Editing a minibinder against an SGNH hydrolase-type esterase domain from Eurotiales

Target sequence: MASPAEAANMLLIASLGSSFAAGPDIPPQIEPKSAMRSGRNYPNLLAIHLDAILTDRTVSGATLLNITTEEQQTFGDTFPTQLSGLPDYTNIVTLTAGGNDLNYIGGIISEACGAEIDPSPLTPSQLEERLGEVLDEIHKRAPRAHVFLVEYLAVLGPDTKPERDIPLTQERIDYHRNVASILQNAYVVAAKARSPWCERVPIHELSQGHALGSKEPWVGSLTSGPLLHPNATGMKVIADILIDRTEKILSSKTLL

Starting binder, 64 residues: MSKSLERLREILERLEENGDNEFKKKVLEYVSMSGRLPKSLEDFEALYEAYPERFEKNFPDFDR

Computed backbone of the complex, before any changes:
């Protein structure tokens, strides 16, 4: 292991979150297999390009509480909280989470299968509170880190057509698009309150023309994976944006 | 609609008929986590290993 002085001269990235960061079904799926994490997710693409040291703690299925206070029980494994052992000298943290707290993708899949969905377990205020607690704990543990709060790629968008792309009515598509908007609004509020160390990356808006039913989707469909999750193109777009933003930070020498 | 989505619907309907709402949530969680629709018994192996009694109760022809 590099000495503390040598570690301070390297770019150290920690990545946190759930399936929209982890990259289920994008080859290669890497160890531990139960995390359903890709070696080609946006954290890995970012770290490879920057020649950075990456600690990828993303786990598909994670909630915001799984980052700070609750161990995650998966099929066959228990994961410690994702912030366990975060080094205080971490330079960059990426975070994509909160969808599972709202049952976002699970709700879409459940309704598409004809099942009733549970009411959202959280109000928008409760989601904002959980997100803020995660961000504040990141900053406490890694006070030098620049935090990228990376929004979810749009799954349902303006080109998504009822029955053609997903077996839902337009009213139910609109309902689930509103769930995504609640998540995006929580990101807007949380990052604004934590400027300048927390920077929101506006993926939700930028990806509207690449949702399900578009000509070049950044998410998988019902017939091509990853099902209602980022595909390889979507991950690369996110990584390219993060590369550009990170390089600007490094060239400015005003990281704090 | 794809055959995989139809298969998932059938699984969820059986779970609802059996009143096993907790296992229904686990199946949906698995699909959400994996980004894959279950296309074969192979896709259920992790569910079976985690919940063998519930799997056998809801899908008694699984091994046949």
């Amino acid at each position: 292991m590099a000495s503390p002085a040598e570690a301070a001269n390297m770019l150290l990235i920690a990545s946190l979150g759930s399936s929209f960061a982890a990259g289920p079904d994008i080859p290669p799926q890497i160890e531990p297999k139960s995390a359903m994490r890709s070696g080609r997710n946006y954290p890995n693409l970012l770290a490879i390009h920057l020649d950075a040291i990456l600690t990828d703690r993303t786990v598909s299925g994670a909630t915001l509480l799984n980052i700070t206070t609750e161990e995650q029980q998966t099929f066959g494994d228990t994961f410690p909280t994702q912030l366990s052992g975060l080094p205080d000298y971490t330079n960059i943290v990426t975070l994509t989470a909160g969808g599972n707290d709202l049952n976002y993708i699970g709700g879409i899949i459940s309704e598409a299968c004809g099942a009733e969905i549970d009411p959202s377990p959280l109000t928008p205020s409760q989601l904002e509170e959980r997100l803020g607690e995660v961000l504040d704990e990141i900053h406490k543990r890694a006070p030098r880190a620049h935090v990228f709060l990376v929004e979810y790629l749009a799954v349902l968008g303006p080109d998504t057509k009822p029955e053609r792309d997903i077996p839902l009515t337009q009213e139910r598509i609109d309902y689930h698009r509103n769930v995504a908007s609640i998540l995006q609004n929580a990101y807007v509020v949380a990052a604004k309150a934590r400027s300048p160390w927390c920077e929101r990356v506006p993926i939700h808006e930028l990806s509207q023309g690449h949702a399900l039913g578009s000509k070049e989707p950044w998410v998988g469909s019902l017939t091509s994976g990853p099902l209602l999750h980022p595909n390889a193109t979507g991950m690369k777009v996110i990584a390219d944006i993060l590369i550009d933003r990170t390089e600007k930070i490094l060239s400015s020498k005003t990281l704090l | 609609m794809s055959k995989s989505l139809e298969r998932l619907r059938e699984i969820l309907e059986r779970l609802e008929e059996n009143g096993d709402n907790e296992f229904k949530k686990k199946v949906l969680e698995y699909v959400s986590m994996s980004g894959r629709l279950p296309k074969s018994l192979e896709d259920f192996e992790a569910l079976y290993e985690a919940y063998p009694e519930r799997f056998e109760k809801n899908f008694p022809d699984f091994d046949r």

In the starting model, the binder's first helix lies against target A112 and C113. Its second helix and the following loop reach target I109, S60, G61, M36, L227 and H229, while binder M33, Y30, L47, A50 and Y51 gather around target F75. No binding is measured here; all structures and effects come from prediction. Each design is made from the best design so far and compared with it, and edits always refer to binder positions.

The first design combines L5K, S32Y and A50S, and is predicted to associate far less readily than the start. The binder has no reliable placement, so new contacts cannot be read. Previously, L5 lay against target C113 and P167, the backbone of S32 hydrogen-bonded to target H229, and A50 touched target F75. Added charge, bulk or polarity at these spots could each be responsible.

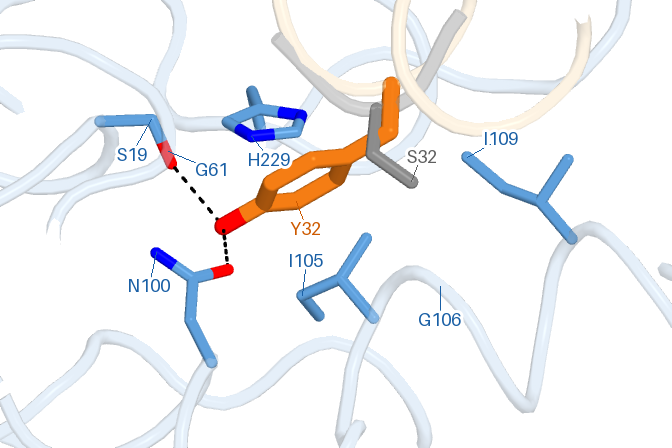
S32Y near target I105, I109 and H229, with the old side chain gray, the new one orange and target residues blue. These views use one predicted model apiece and draw its polar contacts as dashes; only those that persist from model to model count as bonds in the text.

For L8K alone, the predicted direction of binding is sharply downward, again without a dependable model of the complex. L8 sits in the first helix against target C113. Lysine probably brings a charge into a spot better served by a nonpolar side chain.

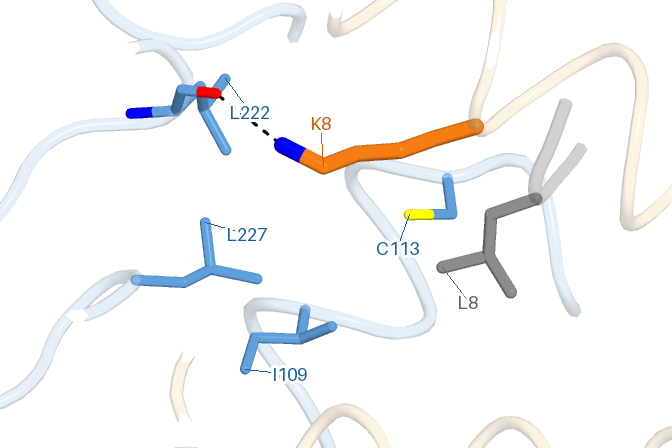
L8K with target I109, C113, L222 and L227.

After S32M, the predicted affinity is higher. Serine, in the second helix, offered only its backbone hydrogen bond to target H229. Methionine keeps that bond and adds side-chain contact with target I105, G106, I109 and H229. A flexible, nonpolar chain seems to fill space that serine left empty. Binder L37 also picks up target L222, although binder M33 leaves target M36. S32M is carried forward.

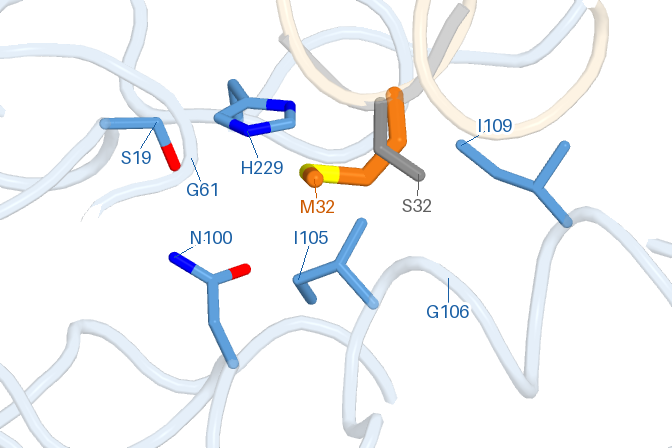
S32M among target I105, G106, I109 and H229.

The computed effect of G35H on binding is strongly detrimental. G35, in the loop after the second helix, made a backbone-to-backbone hydrogen bond with target L227. Histidine gives this up for contact with target P24 and a hydrogen bond to target H229. Nearby, binder M33 loses its backbone bond to target S60 and its contact with target T74. The ring may be too large to let this segment sit properly.

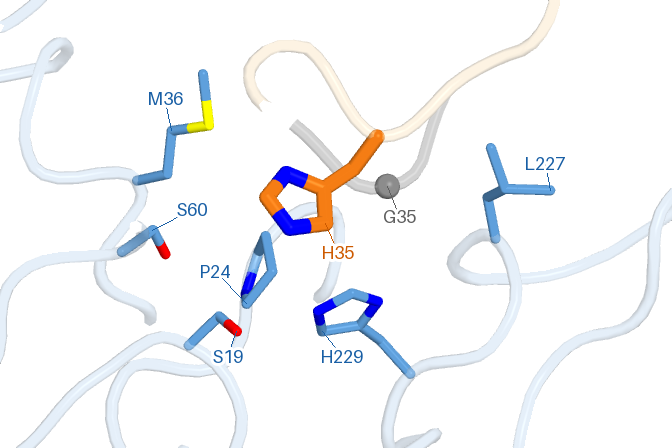
G35H with target P24, L227 and H229.

With R9Q, M33K and L47Q together, modelled binding comes out much weaker, and no convincing complex forms. R9 had hydrogen-bonded to the backbone of target A112, M33 had rested against target S60, G61, T74 and F75, and L47 had also touched that phenylalanine. Making two partners of an aromatic ring polar is a plausible cause, but the shorter side chain at position 9 could matter too.

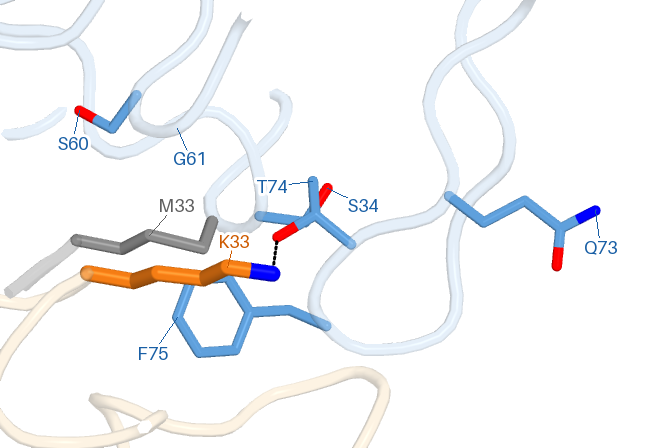
M33K with target S60, G61, T74 and F75.

The combination V31L, S34M and R36N is expected to leave the binder holding the target far less tightly. Its position on the target is uncertain. Before the edits, binder V31 grazed target I109 and L227, binder S34 touched target M36, and binder R36 formed a salt bridge with target D25. Asparagine cannot supply that charge, and the other two edits may crowd the interface.

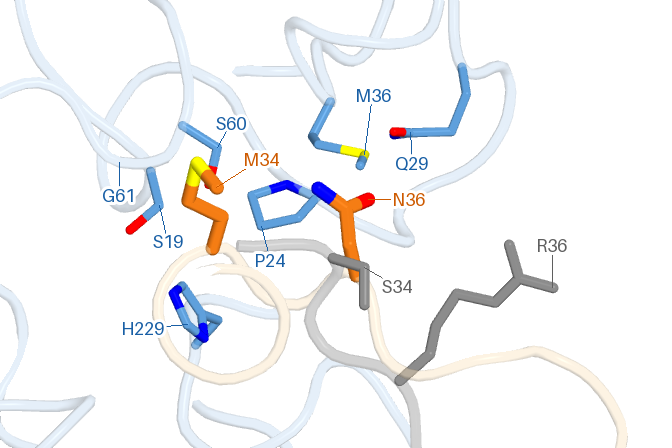
S34M and R36N, laid onto the earlier design's pose, near target P24, M36 and H229.

The design with M1S, S34G and L37A is predicted to associate much less readily. Position 1 has no lasting target contact either way. Glycine at 34 only brushes target M36 and its surroundings, and alanine at 37 keeps target L227 but no longer reaches target L222. Binder M32 also loses target I105. Trimming these side chains probably loosens the fit, and glycine may additionally destabilize the end of the helix.

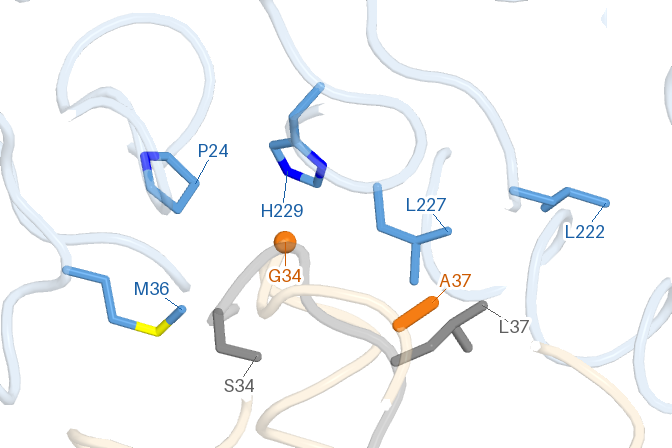
S34G and L37A with target M36, L222 and L227.

For S34T alone, predicted binding moves steeply down. Threonine touches target M36 just as serine did, so the local contact does not explain the drop. Elsewhere, binder M33 loses its backbone bond to target S60, L37 loses target L222, and L12 loses target C113. The extra methyl group may slightly alter how the binder sits.

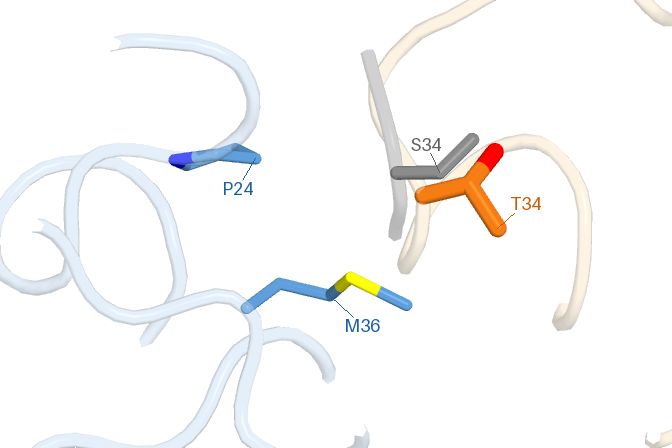
S34T beside target P24 and M36.

After R7L, S34T and G35A together, the predicted affinity rises. Position 7 makes no steady contact with the target before or after, and T34 still touches target M36. Alanine at 35 retains the backbone bond to target L227 while adding contact with target P24, P226, L227 and H229. A methyl group appears to fit where histidine did not. G35A is the likeliest contributor, though it is not tested alone. Since S34T by itself was unfavorable, its effect may depend on its neighbors. All three edits are kept.

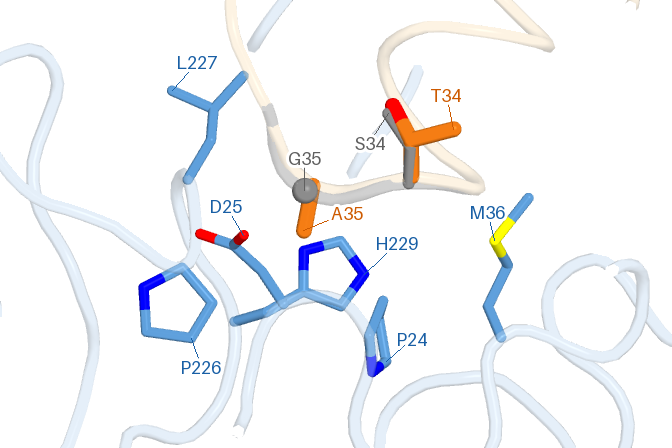
G35A and S34T with target P24, M36, P226, L227 and H229.

The predicted effect of A50E is about neutral. Glutamate in the third helix lies against target F75, as alanine did. Its carbon chain presumably preserves the contact, while its charged end finds no partner. The edit is not adopted.

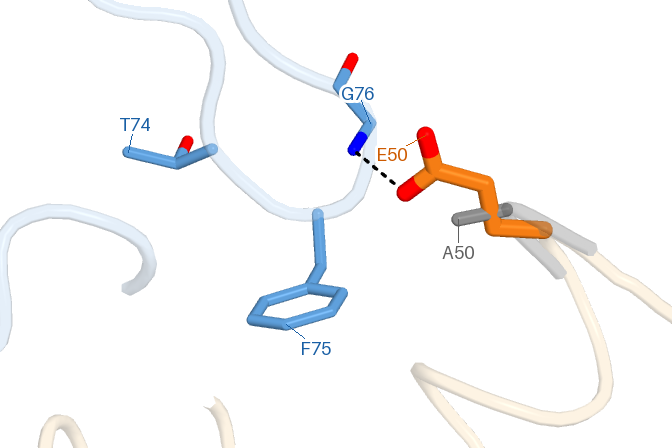
A50E near target T74, F75 and G76.

With E16K, A46L and A50E, computed binding comes out stronger than for the best design so far. Position 16 stays without a steady target contact. Alanine at 46 grazed only target F75, whereas leucine also lightly touches target K33, S34 and M36. E50 now hydrogen-bonds to the backbone of target G76, and binder S2 to the backbone of target L222. Because A50E alone changed little, the gain seems to need at least one of the other edits. All three go forward.

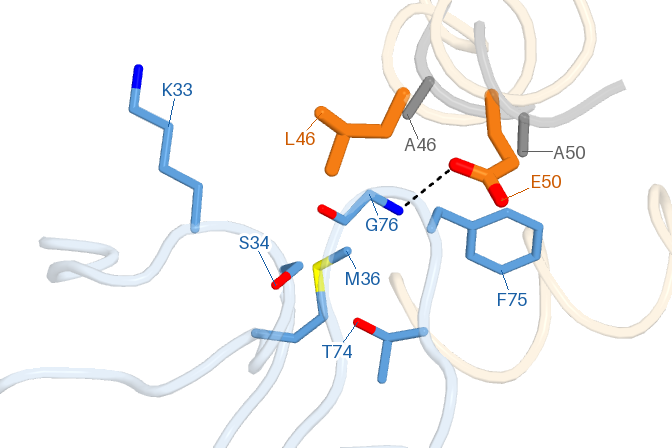
A50E and A46L with target K33, S34, M36, F75 and G76.

T34L is expected to make the binder hold the target far less tightly, and the model cannot settle on a bound arrangement. Threonine sat against target M36 at the end of the binder's second helix. Leucine is larger and lacks the hydroxyl, so crowding or loss of polarity may be the problem. The earlier design containing methionine here is consistent with either reading.

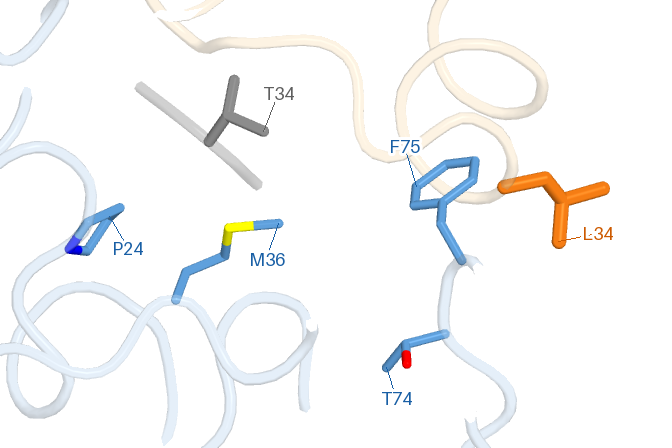
T34L, laid onto the earlier design's pose, near target P24, M36 and F75.

The L46N variant is predicted to associate less readily, though the decline is not drastic. Asparagine still grazes target F75 but loses leucine's light contacts with target K33, S34 and M36. The bond from binder S2 to target L222 also goes, and a new salt bridge between binder K25 and target D118 does not make up the difference. Leucine's nonpolar bulk seems useful even at this edge of the interface.

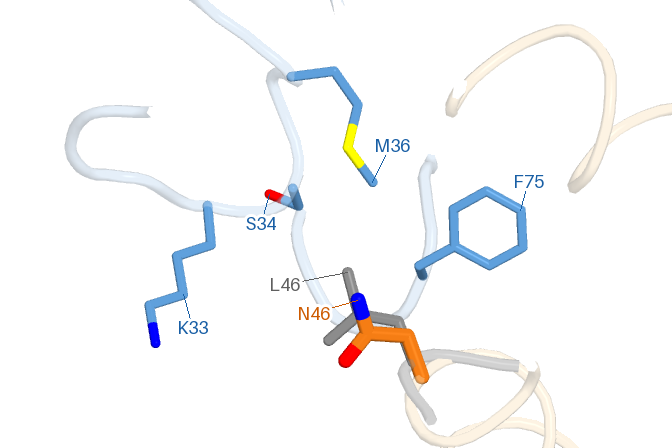
L46N with target K33, S34, M36 and F75.

For L12P, the modelled direction of binding is strongly downward. Proline still touches target C113, but it lacks a backbone NH and tends to distort a helix. Binder L5 loses target C113 and binder S2 loses its bond to target L222, which suggests that the first helix no longer presents its face properly.

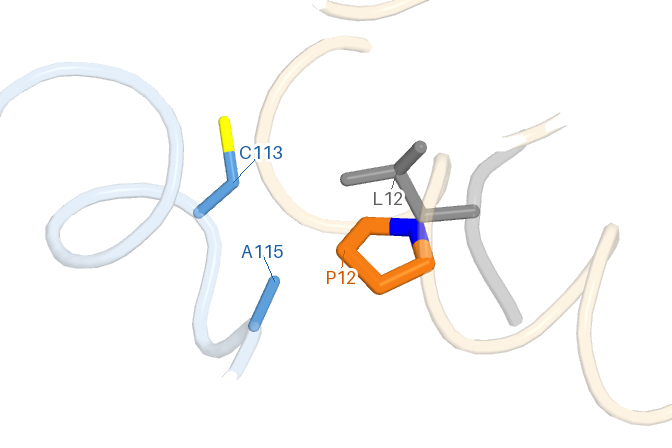
L12P with target C113 and A115.

After L5E, R9E and E50Y, the predicted affinity is much lower. Neither new glutamate keeps a steady hold on the target: position 5 loses target C113 and P167, and position 9 loses target C113 and the bond to target A112. Unlike arginine, a charged glutamate cannot donate a hydrogen bond to a backbone carbonyl. Tyrosine at 50 trades the bond to target G76 for contact with target F75. The first-helix losses look important, but no edit is isolated.

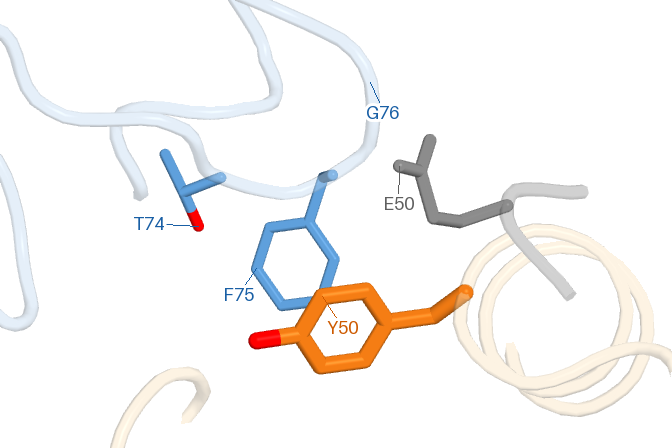
E50Y near target T74, F75 and G76.

The computed effect of A35M is severely detrimental. Methionine keeps alanine's contacts with target P24, P226 and H229 and reaches target D25, but the backbone bond to target L227 disappears and the binder shifts. Binder R9 loses its bond to target A112, and L12 moves from target C113 to A115. As with histidine, a large side chain seems to pry this loop away from its backbone partner.

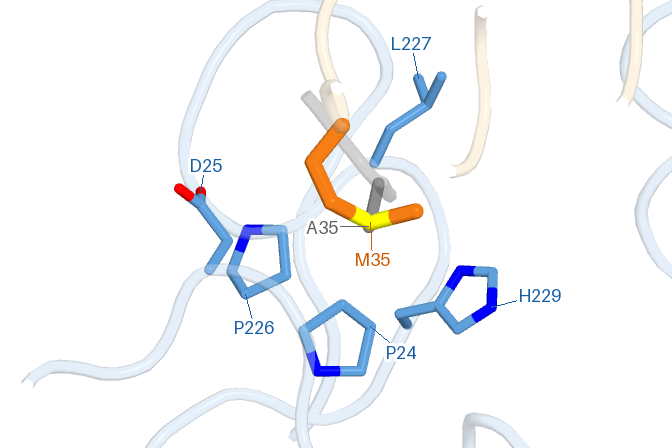
A35M with target P24, D25, P226, L227 and H229.

With K26F, Y30R and L37I, predicted binding comes out far weaker. Position 26 loses its faint contact with target F75, while arginine at 30 still lies against that ring. Leucine at 37 had run along the target loop from L222 through G225 and on to L227; isoleucine retains only target L227. Branching closer to the backbone may spoil that fit, although the other edits could share the responsibility.

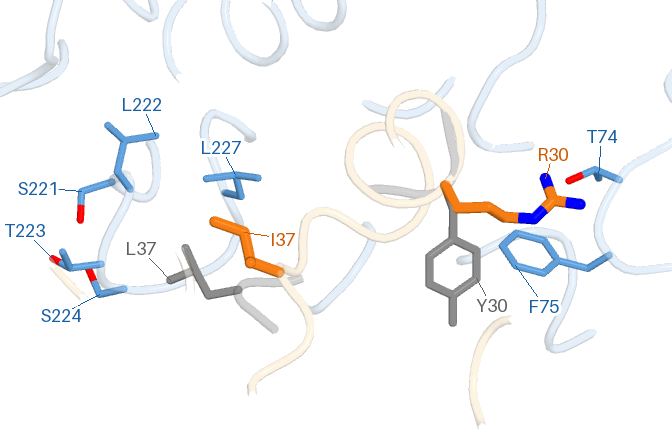
L37I and Y30R with target F75, L222, T223, S224 and L227.

M33A, A35M and Y51R together are expected to leave the binder attached much less tightly. Alanine at 33 keeps target F75 but loses target S60, G61 and T74, including the backbone bond. Arginine at 51 gives up tyrosine's contact with target F75, and M35 again lacks the bond to target L227. A35M was already very costly alone, so the cost of the other two edits remains unknown.

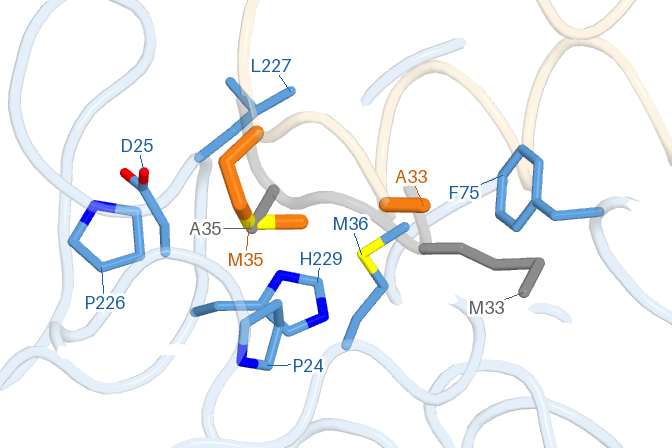
A35M and M33A with target P24, M36, F75, L227 and H229.

The best design overall carries R7L, E16K, S32M, S34T, G35A, A46L and A50E. It is predicted to bind far better than the start, with a confidently modelled interface.

Final sequence: MSKSLELLREILERLKENGDNEFKKKVLEYVMMTARLPKSLEDFELLYEEYPERFEKNFPDFDR

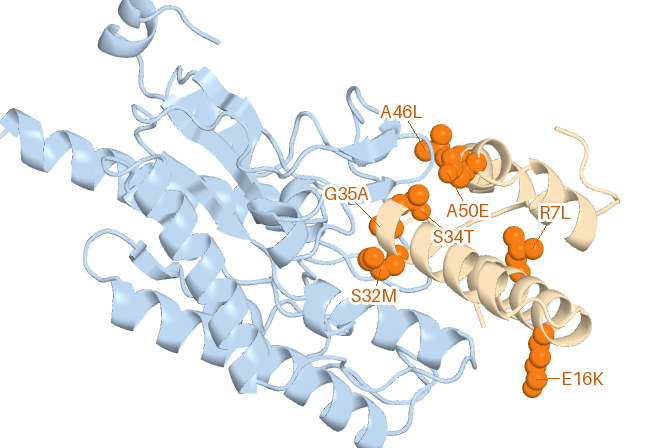
The whole final complex, with the target pale blue, the binder pale orange and side chains that differ from the start as orange spheres.

The predictions favor a binder whose second helix and following loop fit the target closely. Position 32 does well with methionine against target I105, G106, I109 and H229. Position 35 favors a very small residue, alanine in the best design, that preserves the backbone bond to target L227. Position 34 takes serine or, in the right context, threonine. M33 against target S60, G61, T74 and F75, and L37 along the target's L222 loop, appear worth keeping, though both were changed only alongside other edits.

On one flank, the models favor an intact first helix presenting L5, L8 and L12 to target C113, with R9 bonding to the backbone of target A112. On the other, they favor mostly nonpolar and aromatic residues around target F75, namely Y30, L46, L47 and Y51, with E50 reaching the backbone of target G76. They disfavor large side chains at 34 and 35, lysine at 8, proline at 12 and asparagine at 46, and new contacts that come at the price of the backbone hydrogen bonds.